# Tuning a minibinder against a YbaB/EbfC family protein

The target is a YbaB/EbfC DNA-binding family protein from Asanoa: MTDPSDLINLLSETASALSAARGSSVGGEGVGADGLIVVRTTSPGRVTGIHLDPAVSGLPLEELASELTSAVNAALADLQSQTVDAVDLDVLGDQLAELQERTSRQFTAFTDTLVEAQAALVRRAGEPR

The starting design is a 63-residue minibinder: SKKWEEFQKKLEEFKKGQADFQEELEKKALEELSEEALREYGKNQKKAFNEIIKILREIIKSL

Predicted complex (target, then binder):
Amino acid sequence: MTDPSDLINLLSETASALSAARGSSVGGEGVGADGLIVVRTTSPGRVTGIHLDPAVSGLPLEELASELTSAVNAALADLQSQTVDAVDLDVLGDQLAELQERTSRQFTAFTDTLVEAQAALVRRAGEPR
Amino acid sequence: SKKWEEFQKKLEEFKKGQADFQEELEKKALEELSEEALREYGKNQKKAFNEIIKILREIIKSL
């Protein structure tokens, strides 16, 4: 019989893992032109901001475009790397489904055991001496 | 968020149901509880647990 405190702890740990997965979402950052270009990205793969230091005005446009492209690609790669570090939500969902089935059976079995024990106690109280 | 608040509320209901039943067992002999009361406890706790799992799976889908 699974201890209800163990179930409560498991549910709380699952909720904590989900909260951590949500909080580890999910900005990528890429840098170009020795820090003068900063690109930020977010899941599922959007650029959310580009910062250009005014010093980039001294670059040829071809070099600015190349460094910006490099920074965007770095920000997307960084985002992808952080996504790999996240909790595998599909595995967690499958584990929850299995837990639900197992626990449902355990509650039924526990209840049946209590009912059988109660019936036995009632029979003994009613038995002739 | 609303889903997380719902999770916490249902978890507290599950905890309370278990604690109330355990308190009743400490106060009463098992033969003093009806079969209906024992089965209702099991049914209610099973339902509460299933609702909690459902909320968690909905949260996973929203991530």

Every structure and binding effect described here is computed, and none is measured.

The site is helical and largely nonpolar. An early stretch of the target offers Leu7, Ile8, Leu11, Ala15 and Leu18, with Ser19 and Arg22 at its far end. A later stretch runs from Leu89 past Phe107 and Leu114 to Val122. The binder lays two helices and their connecting loop against this surface.

Each design modifies the working design, meaning the best one so far. Substitutions are always in the binder.

## Design 1: tyrosine in place of Trp4

Is there any binding benefit from tyrosine in place of Trp4?

Result: Yes, a predicted benefit. In the binder's first helix, Trp4 rests against target Ala15, Leu18 and Ser19. Tyrosine gives up Ala15 but keeps the other two and hydrogen-bonds to their backbone. A smaller ring with a hydroxyl may suit this partly polar end of the site. This becomes the working design.

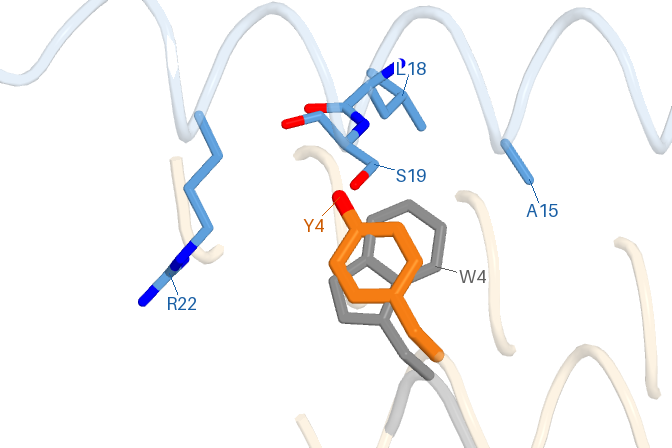
Tyrosine (new side chain, orange) in place of Trp4 (old, gray), with target Ala15, Leu18, Ser19 and Arg22 in blue. Throughout, dashed lines are the polar contacts of just the one model drawn; a bond that most other predictions lack is treated as absent in the text.

## Design 2: leucine in place of Phe14, isoleucine in place of Gln45

Are these two substitutions tolerated without loss of affinity?

Result: No, predicted affinity falls sharply. Binder Phe14 and Gln45 reach target Phe107 from different helices, and Phe14 also meets target Ile8. The variant cannot be placed reliably on the target, so its contacts are unknown. Losing the aromatic ring may leave a gap, but either substitution could be responsible. Neither is kept.

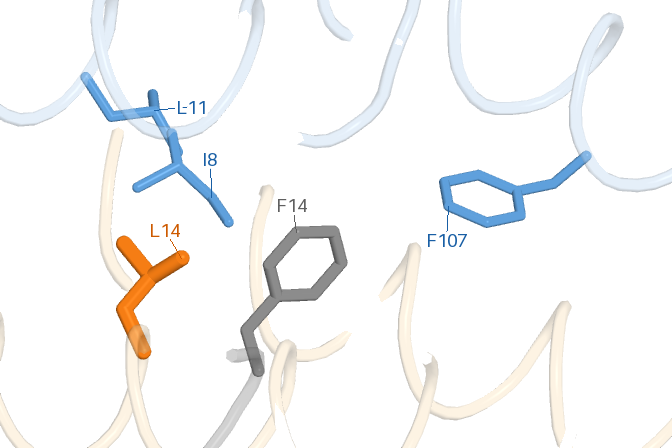
Leucine in place of Phe14, overlaid on the earlier design's pose, with target Ile8, Leu11 and Phe107.

## Design 3: glycine in place of Ala29, glutamate in place of Gly42

How does this pair change binding?

Result: It boosts predicted binding. Gly42, in the binder's second helix, only grazes target Thr111. Glutamate lies against target Phe107, Thr108 and Thr111 and hydrogen-bonds to Thr108, apparently filling vacant space. Loop position 29 has no lasting contact either way, though nearby binder Glu31 gains a backbone hydrogen bond to target Gln118. Glutamate is the more obvious explanation, but a more flexible loop could contribute. Both join the working design.

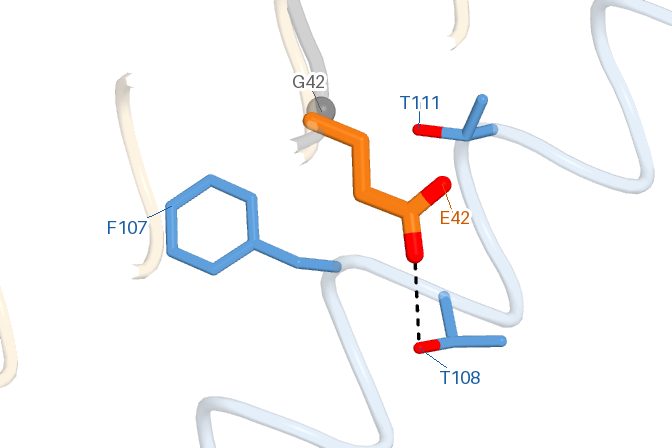
Glutamate in place of Gly42, with target Phe107, Thr108 and Thr111.

## Design 4: leucine in place of Gln18, methionine in place of Leu38 and Ile59

Does binding gain anything from these three substitutions?

Result: Yes, a gain is predicted. Binder position 18 switches from target Pro4 to Phe107, a natural partner for leucine. Met38 keeps target Leu114 and Val115 and adds Gln118, while Met59 extends from target Leu18 to Ala15 and Ser19. Binder Tyr4 loses its hydrogen bonds to the target backbone, so broader packing plausibly outweighs that cost. All three are carried forward, their separate effects unknown.

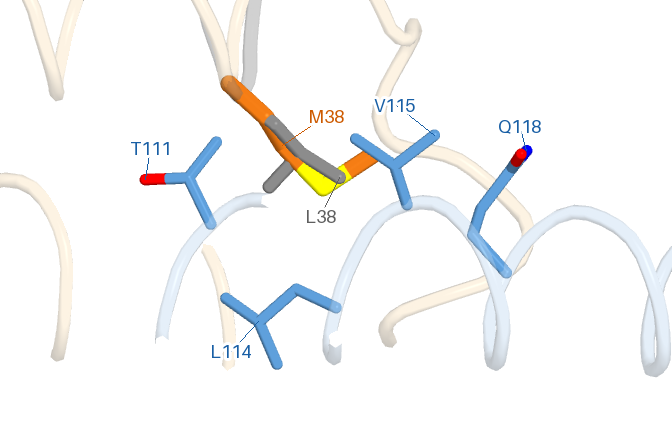
Methionine in place of Leu38, with target Thr111, Leu114, Val115 and Gln118.

## Design 5: threonine in place of Ile60, glutamate in place of Ser62

Can the binder take this pair without losing affinity?

Result: Yes, with predicted affinity about unchanged. Near the binder's C-terminus, Ile60 nestles against target Leu18, Leu89 and Leu92, which the smaller threonine hardly reaches. Glu62 replaces serine's hydrogen bonds to target Arg22 with a salt bridge. A loss and a gain may cancel, or both may be minor. The working design stays as it is.

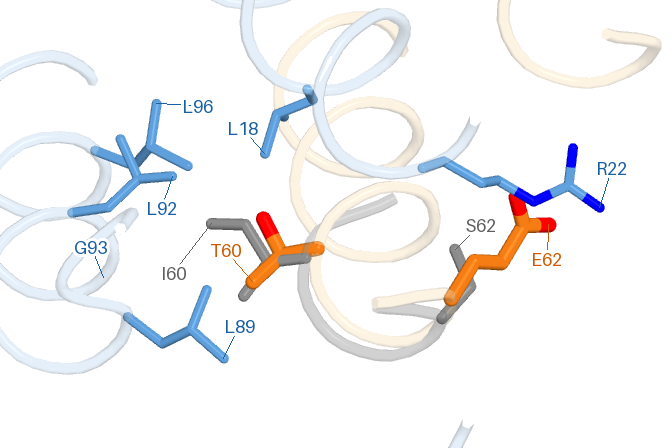
Threonine in place of Ile60 and glutamate in place of Ser62, with target Leu18, Arg22, Leu89, Leu92 and Leu96.

## Design 6: tryptophan in place of Lys15, phenylalanine in place of Glu35, serine in place of Met59

Briefly, what do these substitutions do to binding?

Result: They severely erode predicted binding. Trp15 keeps target Ile8 and adds Pro4, and Phe35 meets target Val115 as glutamate does. Ser59, however, only brushes target Leu18 and loses methionine's hold on Ala15 and Ser19. That lost packing is a likely cause, although replacing two charged helix residues with large rings may also hurt. None is kept.

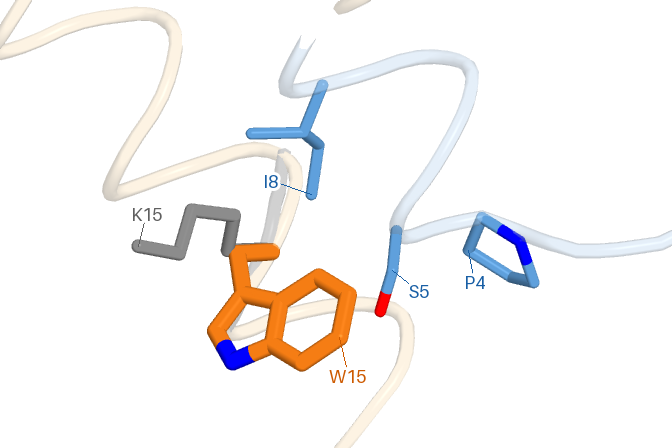
Tryptophan in place of Lys15, with target Pro4, Ser5 and Ile8.

## Design 7: valine in place of Met38, tryptophan in place of Phe49

Is there any binding benefit from this pair?

Result: None. It is a large predicted liability. Binder Phe49 bridges both target stretches through Leu7, Leu11, Leu99, Gln100 and Thr103. Tryptophan retains only Leu11 and Thr103, suggesting that the bigger ring fits poorly. Val38 trades target Gln118 for Thr111, and its branched shape is generally less suited to helices, so it may share the blame. Both are dropped.

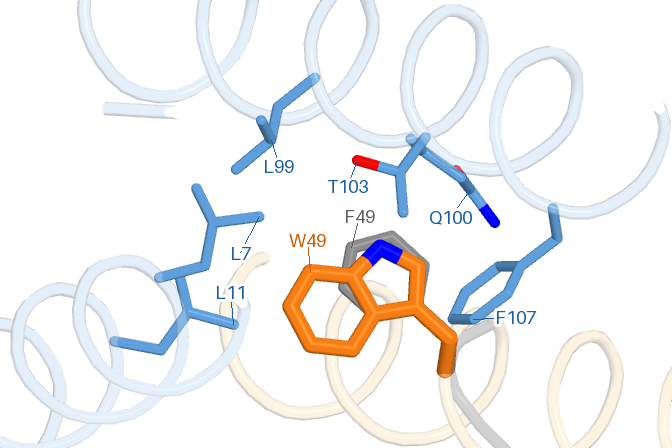
Tryptophan in place of Phe49, with target Leu7, Leu11, Leu99, Gln100, Thr103 and Phe107.

## Design 8: leucine in place of Lys15, tryptophan in place of Glu35, lysine in place of Ser62

Does affinity survive these three substitutions?

Result: No, the predicted loss is large. In the working design, Lys15 touches target Ile8, Glu35 touches target Val115, and Ser62 hydrogen-bonds to target Arg22. The variant has no dependable bound arrangement to compare. Lysine might repel Arg22, or the charges at binder positions 15 and 35 might matter, but both ideas are conjecture. The working design stands.

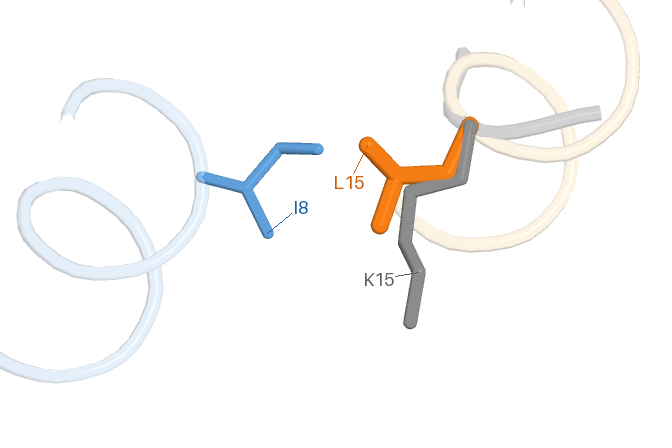
Leucine in place of Lys15, overlaid on the earlier design's pose, with target Ile8.

## Design 9: leucine in place of Lys3

How, in short, does leucine in place of Lys3 affect binding?

Result: It leaves predicted binding much as it is. At the start of the binder's first helix, neither residue makes sustained contact with the target, so the added nonpolar surface presumably has nothing to bury itself against. It is not adopted.

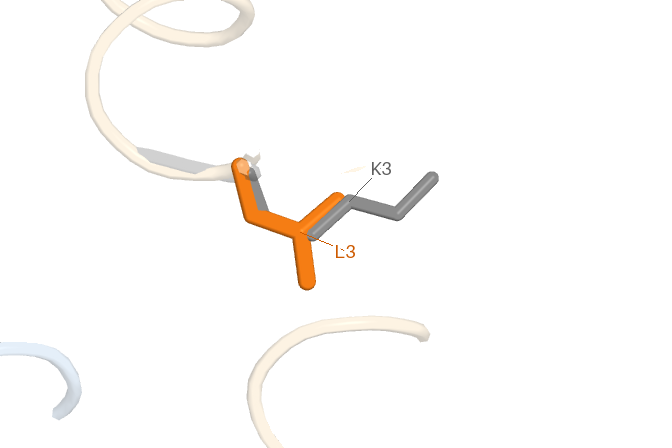
Leucine in place of Lys3, with no target residue near enough to draw.

## Design 10: isoleucine in place of Phe14, glutamine in place of Lys46, methionine in place of Ile60

Does this trio offer any binding benefit?

Result: None. It carries a heavy predicted penalty. Ile14 loses the ring's contacts with target Leu7, Ile8 and Phe107, and the binder shifts on the target. Gln46 still engages target Ser104, Phe107 and Thr108, while Met60 keeps target Leu18, Leu89 and Leu92 and adds Gly93. As in design 2, removing Phe14 is a strong suspect, though it is not tested alone. All three are discarded.

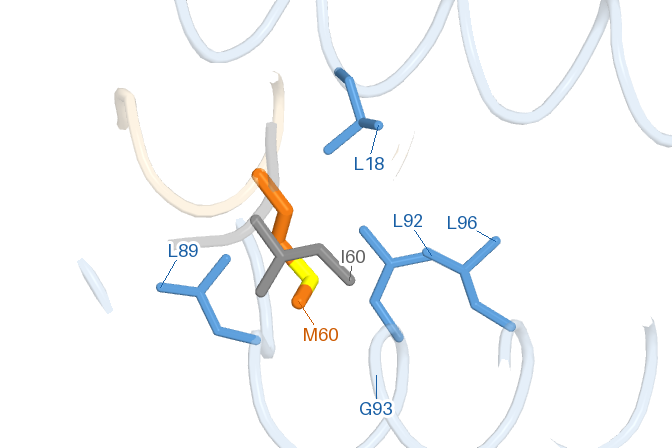
Methionine in place of Ile60, with target Leu18, Leu89, Leu92, Gly93 and Leu96.

## Design 11: tyrosine in place of Phe7, methionine in place of Gln45

Is this pair tolerated without loss of affinity?

Result: No, predicted affinity drops. Binder Phe7 lies against target Leu11, Ser12 and Ala15. Tyrosine hydrogen-bonds to the backbone of Leu11 and Ser12, and Met45 keeps glutamine's contact with target Phe107. Meanwhile, binder Leu56 and Met59 lose target Thr14 and Ala15, respectively. Accommodating the hydroxyl may disturb nearby packing, but Met45 cannot be cleared. Neither is kept.

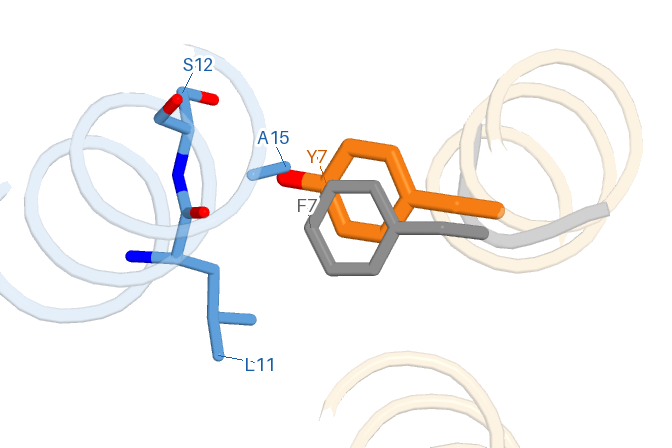
Tyrosine in place of Phe7, with target Leu11, Ser12 and Ala15.

## Design 12: tryptophan in place of Leu11, isoleucine in place of Phe49

How do these substitutions change binding?

Result: They greatly weaken modelled binding. Binder Trp11 touches target Ile8 and Leu11 just as leucine does, but neighboring Phe7 and Phe14 lose contacts, perhaps through crowding. Ile49 keeps target Leu11 and Thr103 while losing Leu7, Leu99 and Gln100. Tryptophan loses the same partners in design 7, which suggests that position 49 depends on phenylalanine's shape. The working design is unchanged.

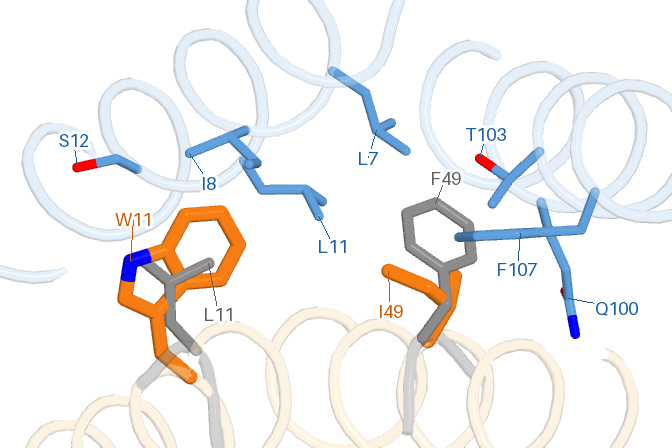
Isoleucine in place of Phe49 and tryptophan in place of binder Leu11, with target Leu7, Ile8, Leu11, Gln100, Thr103 and Phe107.

## Design 13: methionine in place of Ile60

Is there any binding benefit from methionine in place of Ile60 alone?

Result: No benefit and no harm are predicted. Both nonpolar side chains cover target Leu18, Leu89 and Leu92, so this patch seems undemanding about shape. That points to the other substitutions in design 10, or their combination with this one, as the source of its penalty. Ile60 stays.

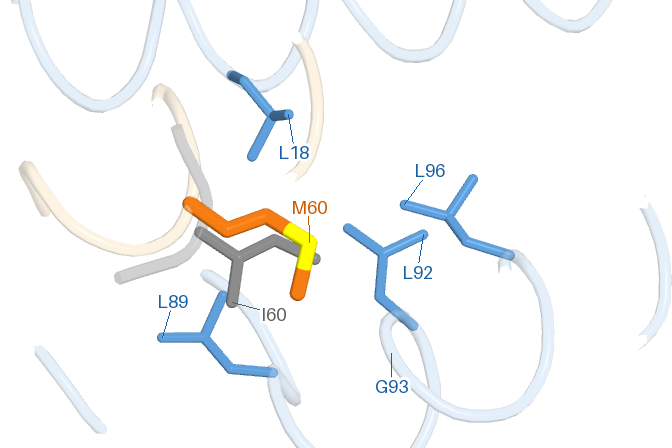
Methionine in place of Ile60, with target Leu18, Leu89, Leu92, Gly93 and Leu96.

## Design 14: valine in place of Arg57

Is valine in place of Arg57 tolerated without loss of affinity?

Result: Yes, computed affinity holds about level. From the binder's second helix, Arg57 only skims target Leu96, Ala97 and Gln100, and valine skims Leu96 alone. There is apparently little to lose here. The working design keeps arginine.

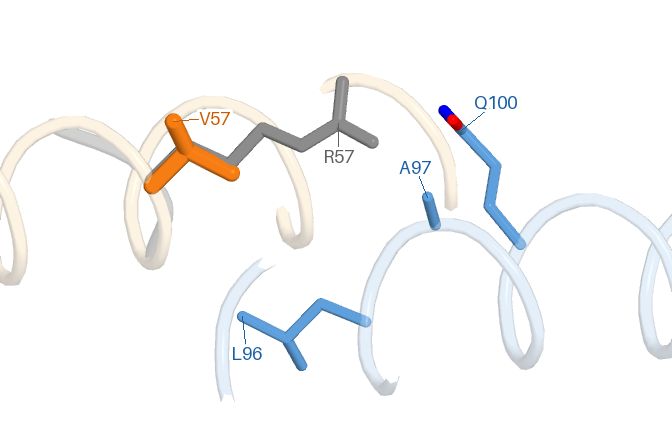
Valine in place of Arg57, with target Leu96, Ala97 and Gln100.

## Design 15: glutamate in place of Tyr4, isoleucine in place of Lys46

What, briefly, does this pair do to binding?

Result: It leaves predicted binding about the same. Glu4 exchanges tyrosine's packing against target Ala15 and Ser19 for a hydrogen bond to Ser19. Ile46 stays against target Ser104 and Phe107 but lacks lysine's hydrogen bond to Thr108. Both positions may be permissive, or their effects may offset each other. Neither substitution is adopted.

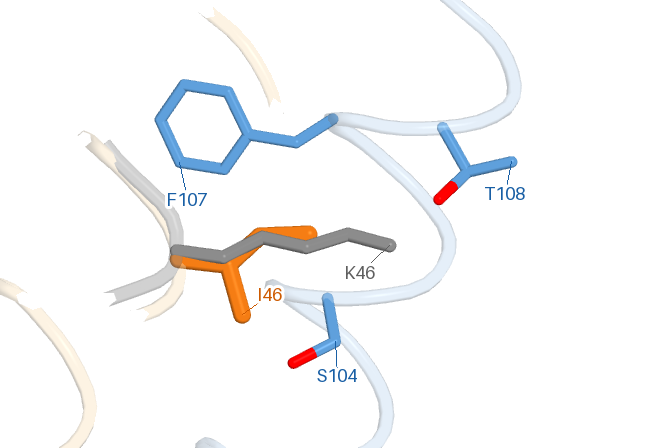
Isoleucine in place of Lys46, with target Ser104, Phe107 and Thr108.

## Design 16: tyrosine in place of Phe21

Does binding benefit from tyrosine in place of Phe21?

Result: The prediction shows neither benefit nor harm. Phe21, in the binder's first helix, rests on target Leu114, whereas tyrosine lightly touches target Phe110 and Leu114. Binder Leu25 picks up Leu114, and other contacts come and go, perhaps compensating. Phe21 stays.

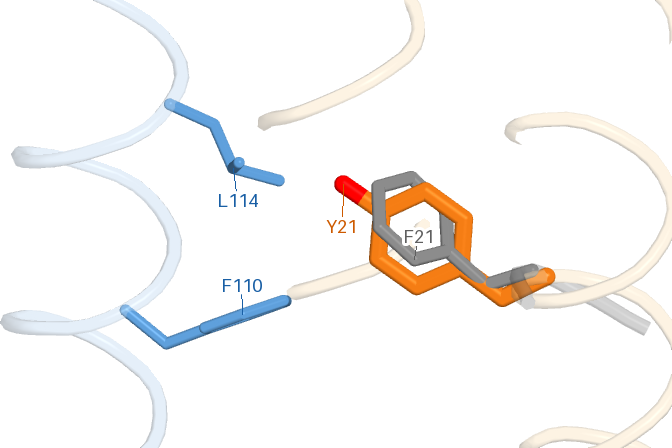
Tyrosine in place of Phe21, with target Phe110 and Leu114.

## The final design

The best overall is design 4: SKKYEEFQKKLEEFKKGLADFQEELEKKGLEELSEEAMREYEKNQKKAFNEIIKILREMIKSL

It combines Tyr4, Leu18, Gly29, Met38, Glu42 and Met59, and is predicted to bind far better than the starting design, with a confidently modelled interface.

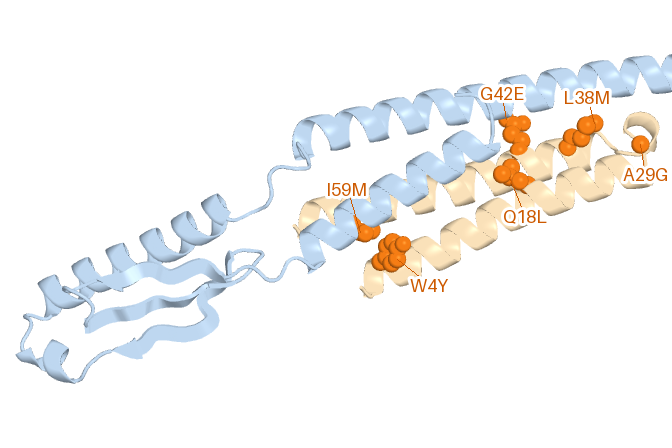
The whole final complex, with the target pale blue, the binder pale orange and the side chains that differ from the start as orange spheres.

## What this target wants from a binder

The predictions favor a closely fitted nonpolar center. Binder Phe49 spans target Leu7, Leu11, Leu99 and Thr103, binder Phe14 links target Leu7 and Ile8 to Phe107, and binder Phe7 covers target Leu11 and Ala15. Every design replacing one of these rings fares worse, although each carries other substitutions too.

Around that center, the favored combination has leucine at 18 against target Phe107, methionine at 38 against target Leu114 and Val115, methionine at 59 over target Ala15 and Leu18, and glutamate at 42 hydrogen-bonding to target Thr108. Tyrosine is preferred to tryptophan at 4. Binder positions 3, 21, 57 and 60 accept the single substitutions tried without improving.

The predictions argue against reshaping the central phenylalanines and, less certainly, against shortening Met59 or making Lys15, Glu35 and Gln45 hydrophobic. Extra bulk or a new hydrogen bond is no guarantee of better predicted binding, and the more promising course is to extend the packing while preserving the central fit.